# Side-chain replacements in a minibinder against the NLRP1 pyrin domain

The target was the pyrin domain of human NACHT, LRR and PYD domains-containing protein 1 (NLRP1).

Target sequence: MAGGAWGRLACYLEFLKKEELKEFQLLLANKAHSRSSSGETPAQPEKTSGMEVASYLVAQYGEQRAWDLALHTWEQMGLRSLCAQAQEGAGH

Starting binder sequence: SRLRREAQSLYIVHELYMEDEEVKQRVLRALRAVIPRPSEEARRRLLEAYAPVPDRFVADLRREAEMFRRRGREVTARIVEEGVRSLERLRQ

In silico complex, binder last:
Amino acid sequence: MAGGAWGRLACYLEFLKKEELKEFQLLLANKAHSRSSSGETPAQPEKTSGMEVASYLVAQYGEQRAWDLALHTWEQMGLRSLCAQAQEGAGH
Amino acid sequence: SRLRREAQSLYIVHELYMEDEEVKQRVLRALRAVIPRPSEEARRRLLEAYAPVPDRFVADLRREAEMFRRRGREVTARIVEEGVRSLERLRQ
């Protein structure tokens, strides 16, 4: 379970194409900046792997919130089959 | 303020697209100083930090925004376009 949400999140983000991972990061960064009146939650340096992005999200938001944000963002990107697969997997 | 919003847009695109790590960190440091306390002096310091940012960076961002628009990713394209617009205003 220590690799639970983090490991699952990293696994799914590793399946994204480079452009999809970039879009995921843009949408999340914009969401974070919209809620912040400062740059208190700066994104890490360029993240080229899903593992690095997952580590950032869990560190910033905790496992559950990171997972919820990822699901919301995948829905925003139209990645419906990925969302369905991720939610069914979490049920196990 | 407008300068704060522009700095946030600049932060997003530099964090995710600036390939030169040294230039990236220099610009991000300046943006982190501007965002909580926007002022004409902060703007001037940001301009100085931008000196090493290559002109092709703007062209690269425009290409990215066009790619997202062609794929129907309008929200994502707008985030990148706001960064471009903010950078163009800063340099004028």

All structures and effects on binding were computed rather than measured, each verdict reflecting how a predicted interface was rated.

## 1. Binder positions 12, 24 and 79

Changing isoleucine 12 to methionine, lysine 24 to asparagine and isoleucine 79 to aspartate was predicted to diminish binding sharply. In the starting binder, Ile12 had rested against target Ala29, Asn30 and His33, and Ile79 against target Leu26, Leu27 and Asn30. The variant could not be placed reliably. Burying a carboxylate beside leucines may have been costly, although that replacement was not isolated.

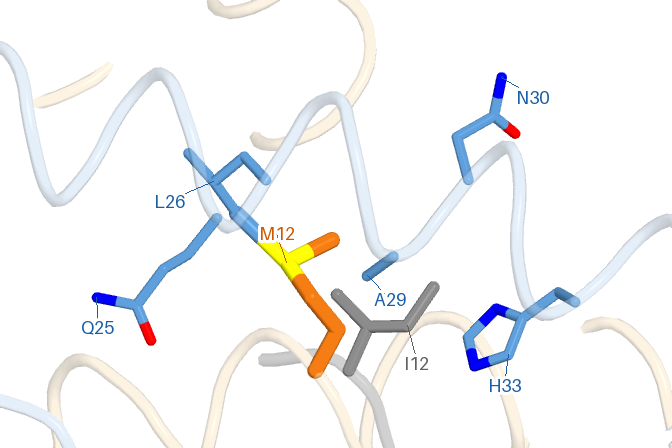
Isoleucine 12 to methionine near target Ala29, Asn30 and His33, with the old side chain gray, the new one orange and target residues blue. Each close-up shows one of several predicted models, with close polar atoms joined by dashes; the description keeps to bonds found in a majority of the models.

## 2. Binder positions 15, 17 and 76

Glutamate 15 to arginine, tyrosine 17 to phenylalanine and threonine 76 to serine left the ranking about level. Binder Arg15 hydrogen-bonded to target Gln44 but approached the like charge of target Lys47. Binder Phe17 and Ser76 kept their respective target partners, Lys22 and Glu23, while both lost Leu26. The binder shifted, perhaps balancing gains against losses, and the starting design was retained.

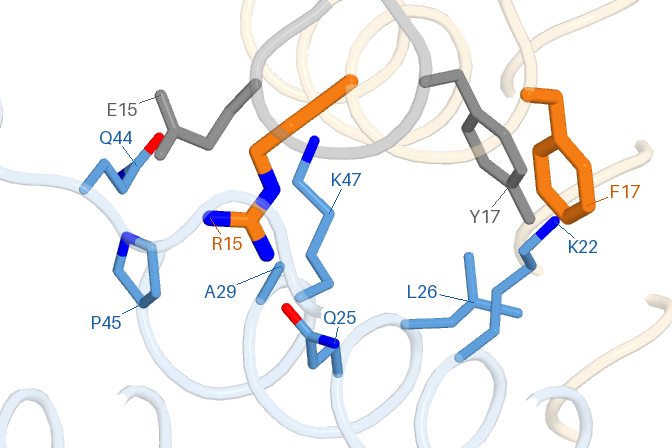
Glutamate 15 to arginine and tyrosine 17 to phenylalanine, with target Lys22, Leu26, Gln44 and Lys47.

## 3. Binder positions 15, 76 and 79

The combination of glutamate 15 to arginine, threonine 76 to arginine and isoleucine 79 to glutamine ranked far worse than the start. No dependable complex emerged. Binder Thr76 and Ile79 had both covered target Leu26, and longer polar side chains probably suited that nonpolar surface poorly.

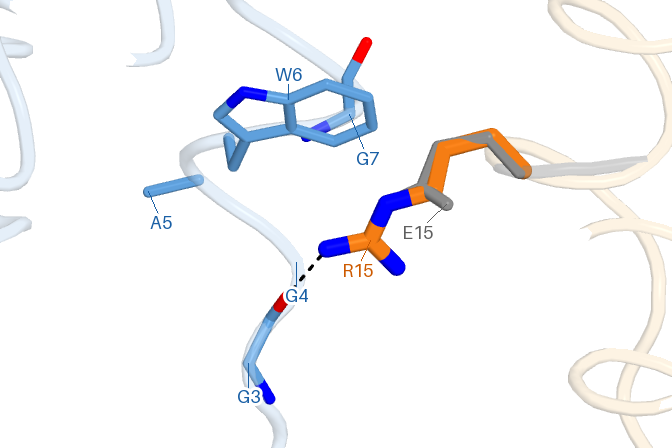
Glutamate 15 to arginine, with the old binder laid onto the new pose near target Ala5 and Trp6.

## 4. Binder positions 11, 18 and 24

Tyrosine 11 to asparagine, methionine 18 to tyrosine and lysine 24 to tyrosine were together expected to hurt binding. The binder's placement became uncertain. Its Tyr11 had lain against target His33 and Pro42, whereas the other two residues had made little or no contact, so losing the aromatic ring was a plausible cause.

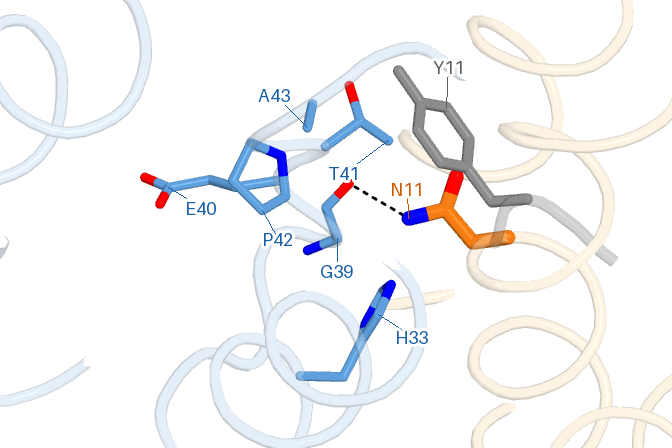
Tyrosine 11 to asparagine, with target His33, Thr41 and Pro42.

## 5. Binder positions 16, 19 and 73

A variant with leucine 16 to tyrosine, glutamate 19 to histidine and arginine 73 to tyrosine was strongly disfavored by the calculation. It had no well-defined binding mode. Binder Leu16 had fitted against target Gln25 and Leu26, where a ring may have been too bulky. Binder Arg73 had formed a salt bridge with target Glu23, which neutral tyrosine could not reproduce.

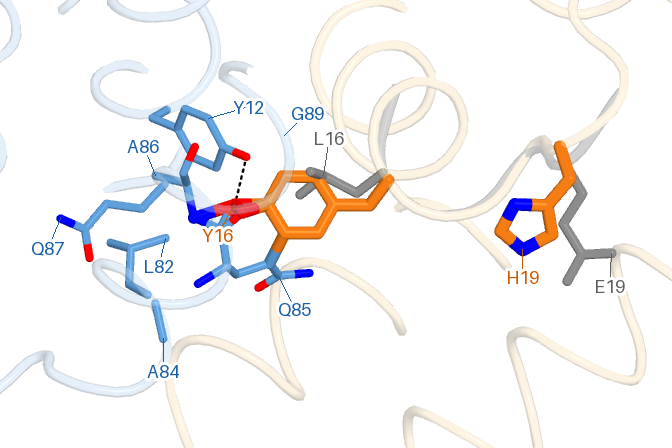
Leucine 16 to tyrosine and glutamate 19 to histidine, with the old binder laid onto the new pose near target Tyr12 and Gln85.

## 6. Binder positions 32, 35 and 73

Arginine 32 to tryptophan, isoleucine 35 to threonine and arginine 73 to tyrosine were predicted to diminish binding greatly. The modelled complex was again unreliable. Binder Ile35 had touched target Gly39, and Arg73, besides its salt bridge, had hydrogen-bonded to the backbone of target Gln76 and Met77. A second setback without this arginine suggested, but did not prove, that it mattered.

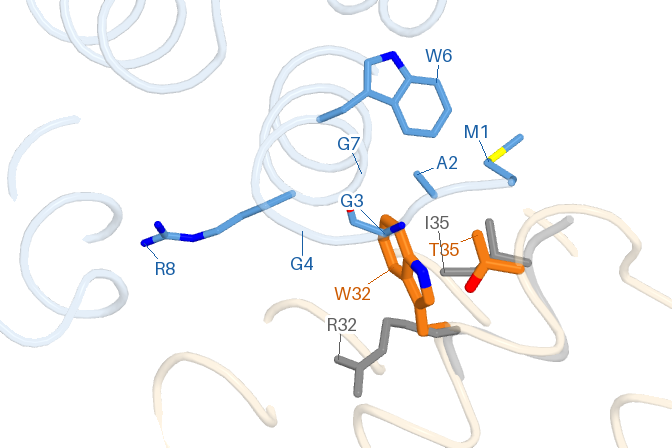
Arginine 32 to tryptophan and isoleucine 35 to threonine, with the old binder laid onto the new pose near target Trp6 and Arg8.

## 7. Binder positions 8, 15 and 36

Glutamine 8 to lysine, glutamate 15 to arginine and proline 36 to alanine were predicted to boost binding. Binder Lys8 stayed against target His33 and added hydrogen bonds to target Ser36 and the Ser38 backbone. Binder Arg15 bonded to the backbone of target Pro45 instead of Gln44, while Ala36 made only slight contact. Long hydrogen-bond donors probably suited the loop's exposed oxygens. All three replacements were carried forward.

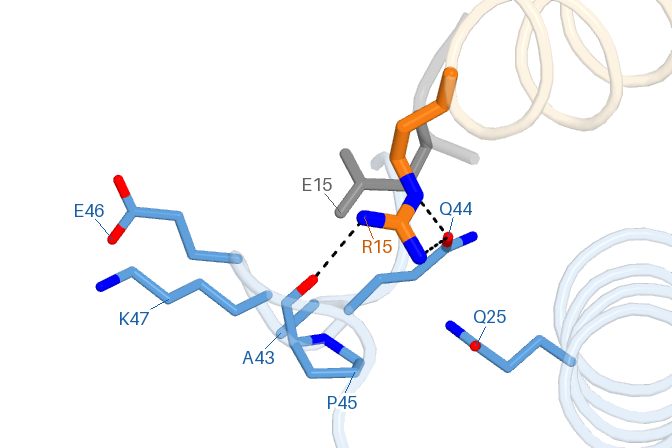
Glutamate 15 to arginine, with target Gln44, Pro45 and Glu46.

## 8. Binder positions 6, 9 and 64

With glutamate 6 to isoleucine, serine 9 to asparagine and glutamate 64 to leucine, the binder ranked better than the best design so far. Its Asn9 hydrogen-bonded to target His33, where the shorter serine had found no steady partner. Positions 6 and 64 made no lasting target contact before or after, so any contribution was presumably indirect. The whole set was kept.

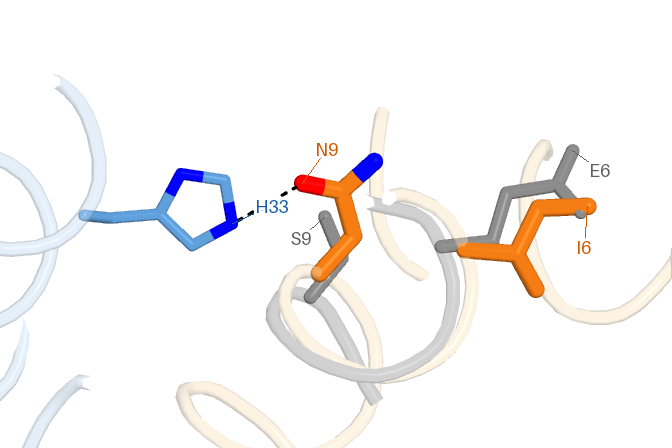
Serine 9 to asparagine and glutamate 6 to isoleucine, with target His33.

## 9. Binder positions 12, 15 and 75

Isoleucine 12 to methionine, arginine 15 to tyrosine and valine 75 to asparagine were expected to hurt binding badly. Binder Met12 gave up target Leu26, Asn30, His33 and Pro42 for Gln25 and Ala43, and Asn75 only grazed target Leu27, which valine had covered. Binder Tyr15 bonded along the target's loop but lost the link that arginine had by then made to the target's Gln25 backbone. Extra loop contacts apparently could not offset poorer contact with the target's helix.

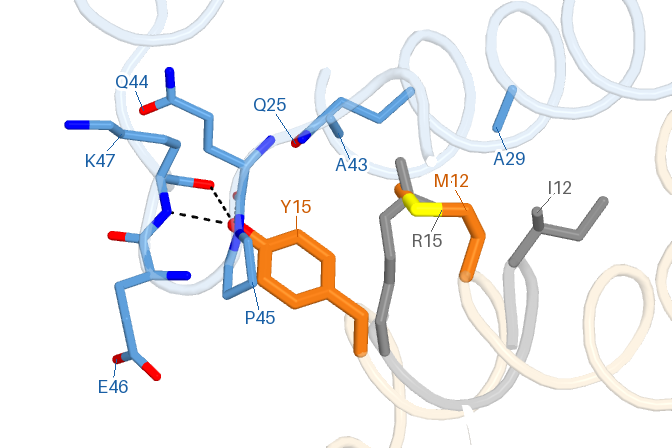
Arginine 15 to tyrosine and isoleucine 12 to methionine, with target Gln25, Ala29, Gln44 and Glu46.

## 10. Binder position 32

The single replacement of arginine 32 to serine was favored by the calculation. The arginine had leaned on target Thr41, which serine scarcely reached. No new contact explained the gain, though removing bulk may have given the target's loop room. This variant became the best design so far.

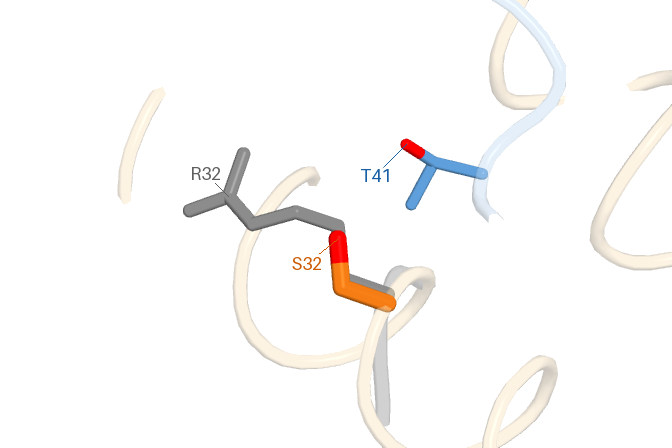
Arginine 32 to serine, with target Thr41.

## 11. Binder positions 6, 19 and 32

Isoleucine 6 to leucine, glutamate 19 to aspartate and serine 32 to arginine made little difference to predicted binding. Binder positions 6 and 19 still lacked steady target partners, and the restored arginine only brushed target Thr41. Serine's advantage may therefore have depended on context or been offset by the other replacements. The variant was not adopted.

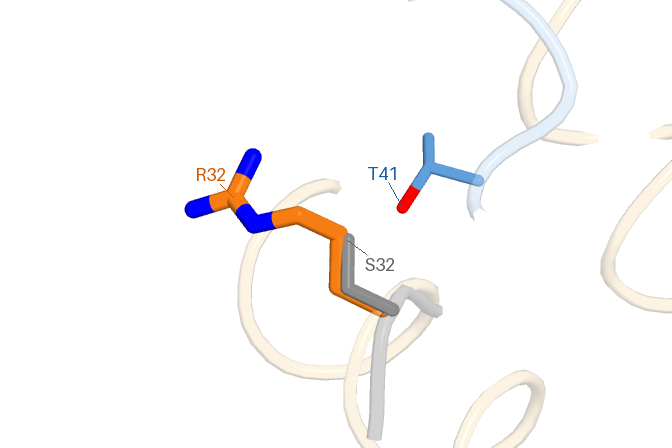
Serine 32 to arginine, with target Thr41.

## 12. Binder positions 4, 15 and 17

The variant combining arginine 4 to tyrosine, arginine 15 to methionine and tyrosine 17 to isoleucine ranked far worse. Methionine's side chain could not donate arginine's hydrogen bonds to the backbone of target Gln25 and Gln44, and binder Ile17 lost target Lys22. Bonds from binder Lys8 to target Ser36 and from binder Asn9 to target His33 also vanished. New bonds to the loop backbone seemingly did not compensate.

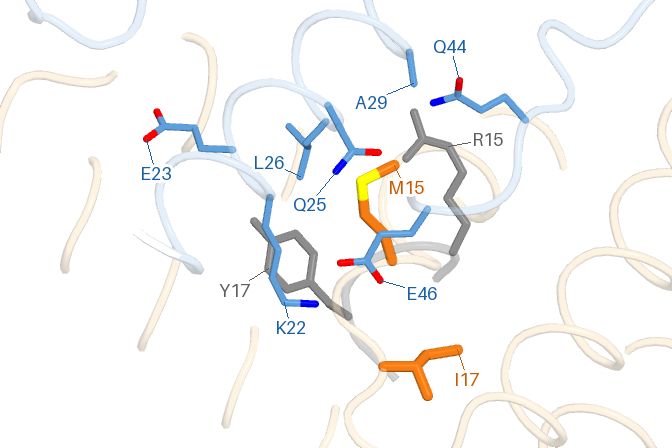
Arginine 15 to methionine and tyrosine 17 to isoleucine, with target Lys22, Gln25, Leu26 and Gln44.

## 13. Binder position 79

On its own, isoleucine 79 to phenylalanine was predicted to diminish binding severely. The ring met the same target residues, Leu26 and Asn30, yet binder Lys8, Asn9 and Arg15 lost their respective hydrogen bonds to target Ser36, His33 and Gln25. The added bulk probably altered how the binder sat, disturbing polar contacts on a different helix.

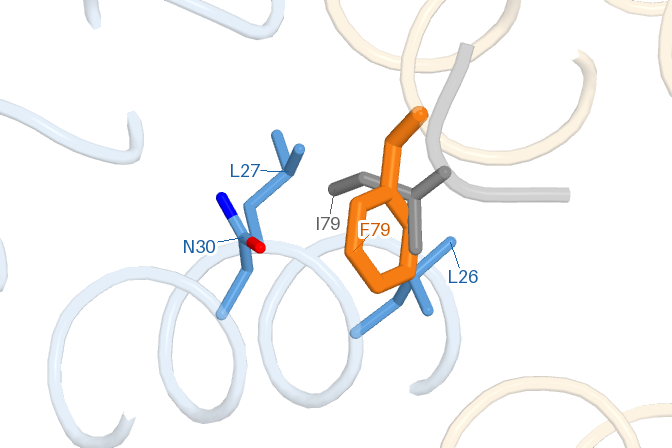
Isoleucine 79 to phenylalanine, with target Leu26, Leu27 and Asn30.

## 14. Binder positions 9, 15 and 76

Asparagine 9 to serine, arginine 15 to glutamate and threonine 76 to serine were disfavored by the calculation. Binder Ser9 lost the bond to target His33, and Glu15 bonded to the backbone of target Glu46 rather than Gln25 and Gln44. Binder Ser76 preserved its bond to target Glu23, making the two reversions the likelier causes.

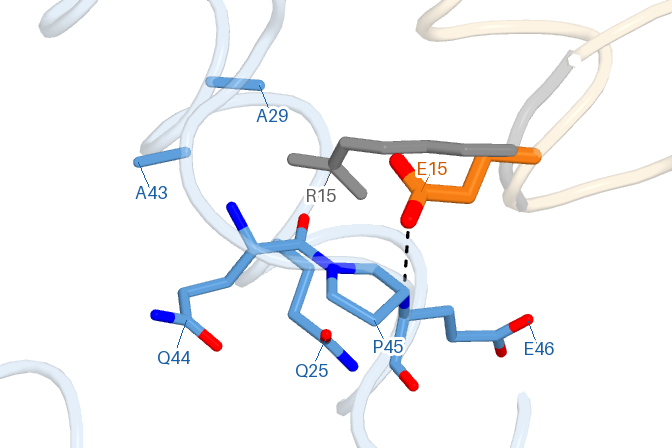
Arginine 15 to glutamate, with target Gln25, Gln44 and Glu46.

## 15. Binder positions 8, 12 and 36

Changing lysine 8 to arginine, isoleucine 12 to valine and alanine 36 to arginine was expected to hurt binding greatly. No trustworthy arrangement was found. Binder Lys8 had bonded to target Ser36, Ser37 and Ser38, and Ile12 had nestled among target Ala29, His33 and Pro42. Both sites may have needed an exact shape, although the new charge at binder position 36 could also have interfered.

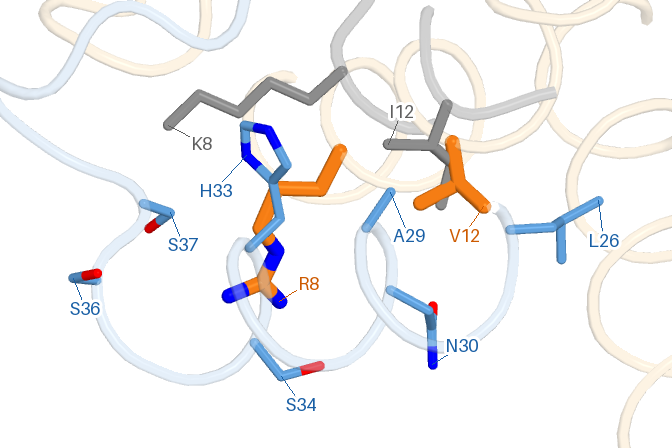
Lysine 8 to arginine and isoleucine 12 to valine, with target Ala29, His33 and Ser36.

## 16. Binder positions 11, 13 and 79

Tyrosine 11 to isoleucine, valine 13 to methionine and isoleucine 79 to leucine ranked far worse than the best design so far. Binder Met13 and Leu79 added packing against target Leu26 and Leu27, respectively, but Ile11 lost target Thr41. Binder Lys8 left target His33, Ser36 and Pro42 and formed a salt bridge with target Glu40. This rearrangement apparently outweighed the added hydrophobic contact.

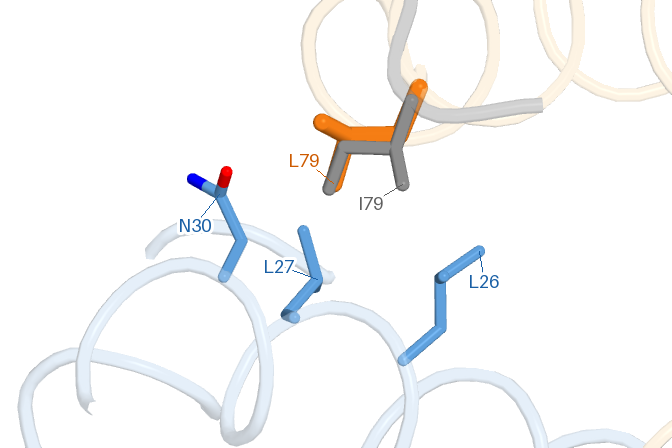
Isoleucine 79 to leucine, with target Leu26, Leu27 and Asn30.

## 17. Binder positions 4, 68 and 79

Arginine 4 to serine, phenylalanine 68 to asparagine and isoleucine 79 to glycine were heavily disfavored by the calculation. The binder found no convincing position. Its Arg4 had engaged target Ser38, Phe68 target Glu23, and Ile79 target Leu26 and Asn30. Shrinking all three probably removed too much interface, and glycine may also have loosened its helix.

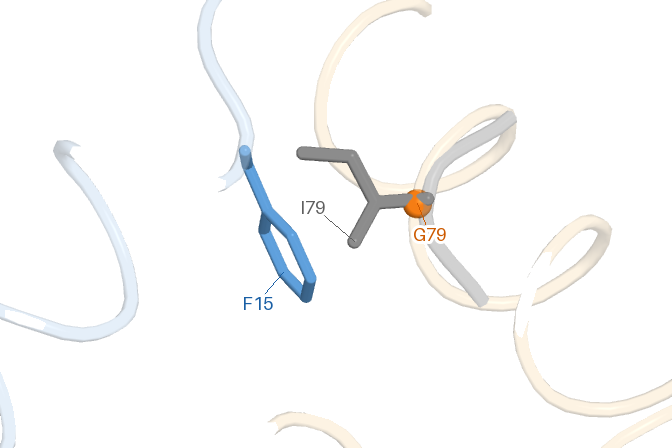
Isoleucine 79 to glycine, with the old binder laid onto the new pose near target Phe15.

## What the predictions favored

The best design overall was variant 10, which also carried the replacements of variants 7 and 8. It ranked far better than the start and had a confidently predicted interface.

Final binder sequence: SRLRRIAKNLYIVHRLYMEDEEVKQRVLRALSAVIARPSEEARRRLLEAYAPVPDRFVADLRRLAEMFRRRGREVTARIVEEGVRSLERLRQ

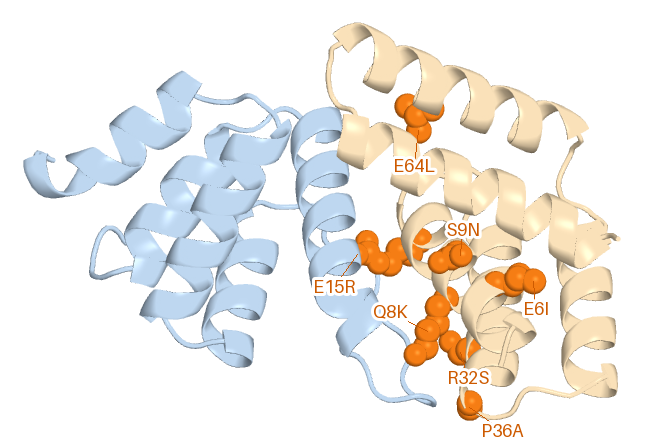
The final complex, with the target pale blue, the binder pale orange and side chains that differ from the start as orange spheres.

Against the target's helix from Lys22 to His33, the predictions favored closely fitted aliphatic side chains: binder Ile12, Leu16, Val75 and Ile79. Binder Tyr11 and Ile35 lay against the target's loop, while Arg73 and Thr76 supplied a positive charge and a hydroxyl for target Glu23.

They also favored hydrogen-bond donors along the binder's first helix: Arg4 and Lys8 for the target's serine-rich stretch, Asn9 for target His33, and Arg15 for the backbone of target Gln25 and Gln44. Serine was preferred to arginine at binder position 32 when changed alone.

The clearest thing to avoid was phenylalanine at binder position 79. Every other variant that altered Ile79, Ile12 or Arg73, or removed Arg15, was also disfavored, though always with accompanying replacements. Added packing was not rewarded when the bond from binder Lys8 to target Ser36 was lost.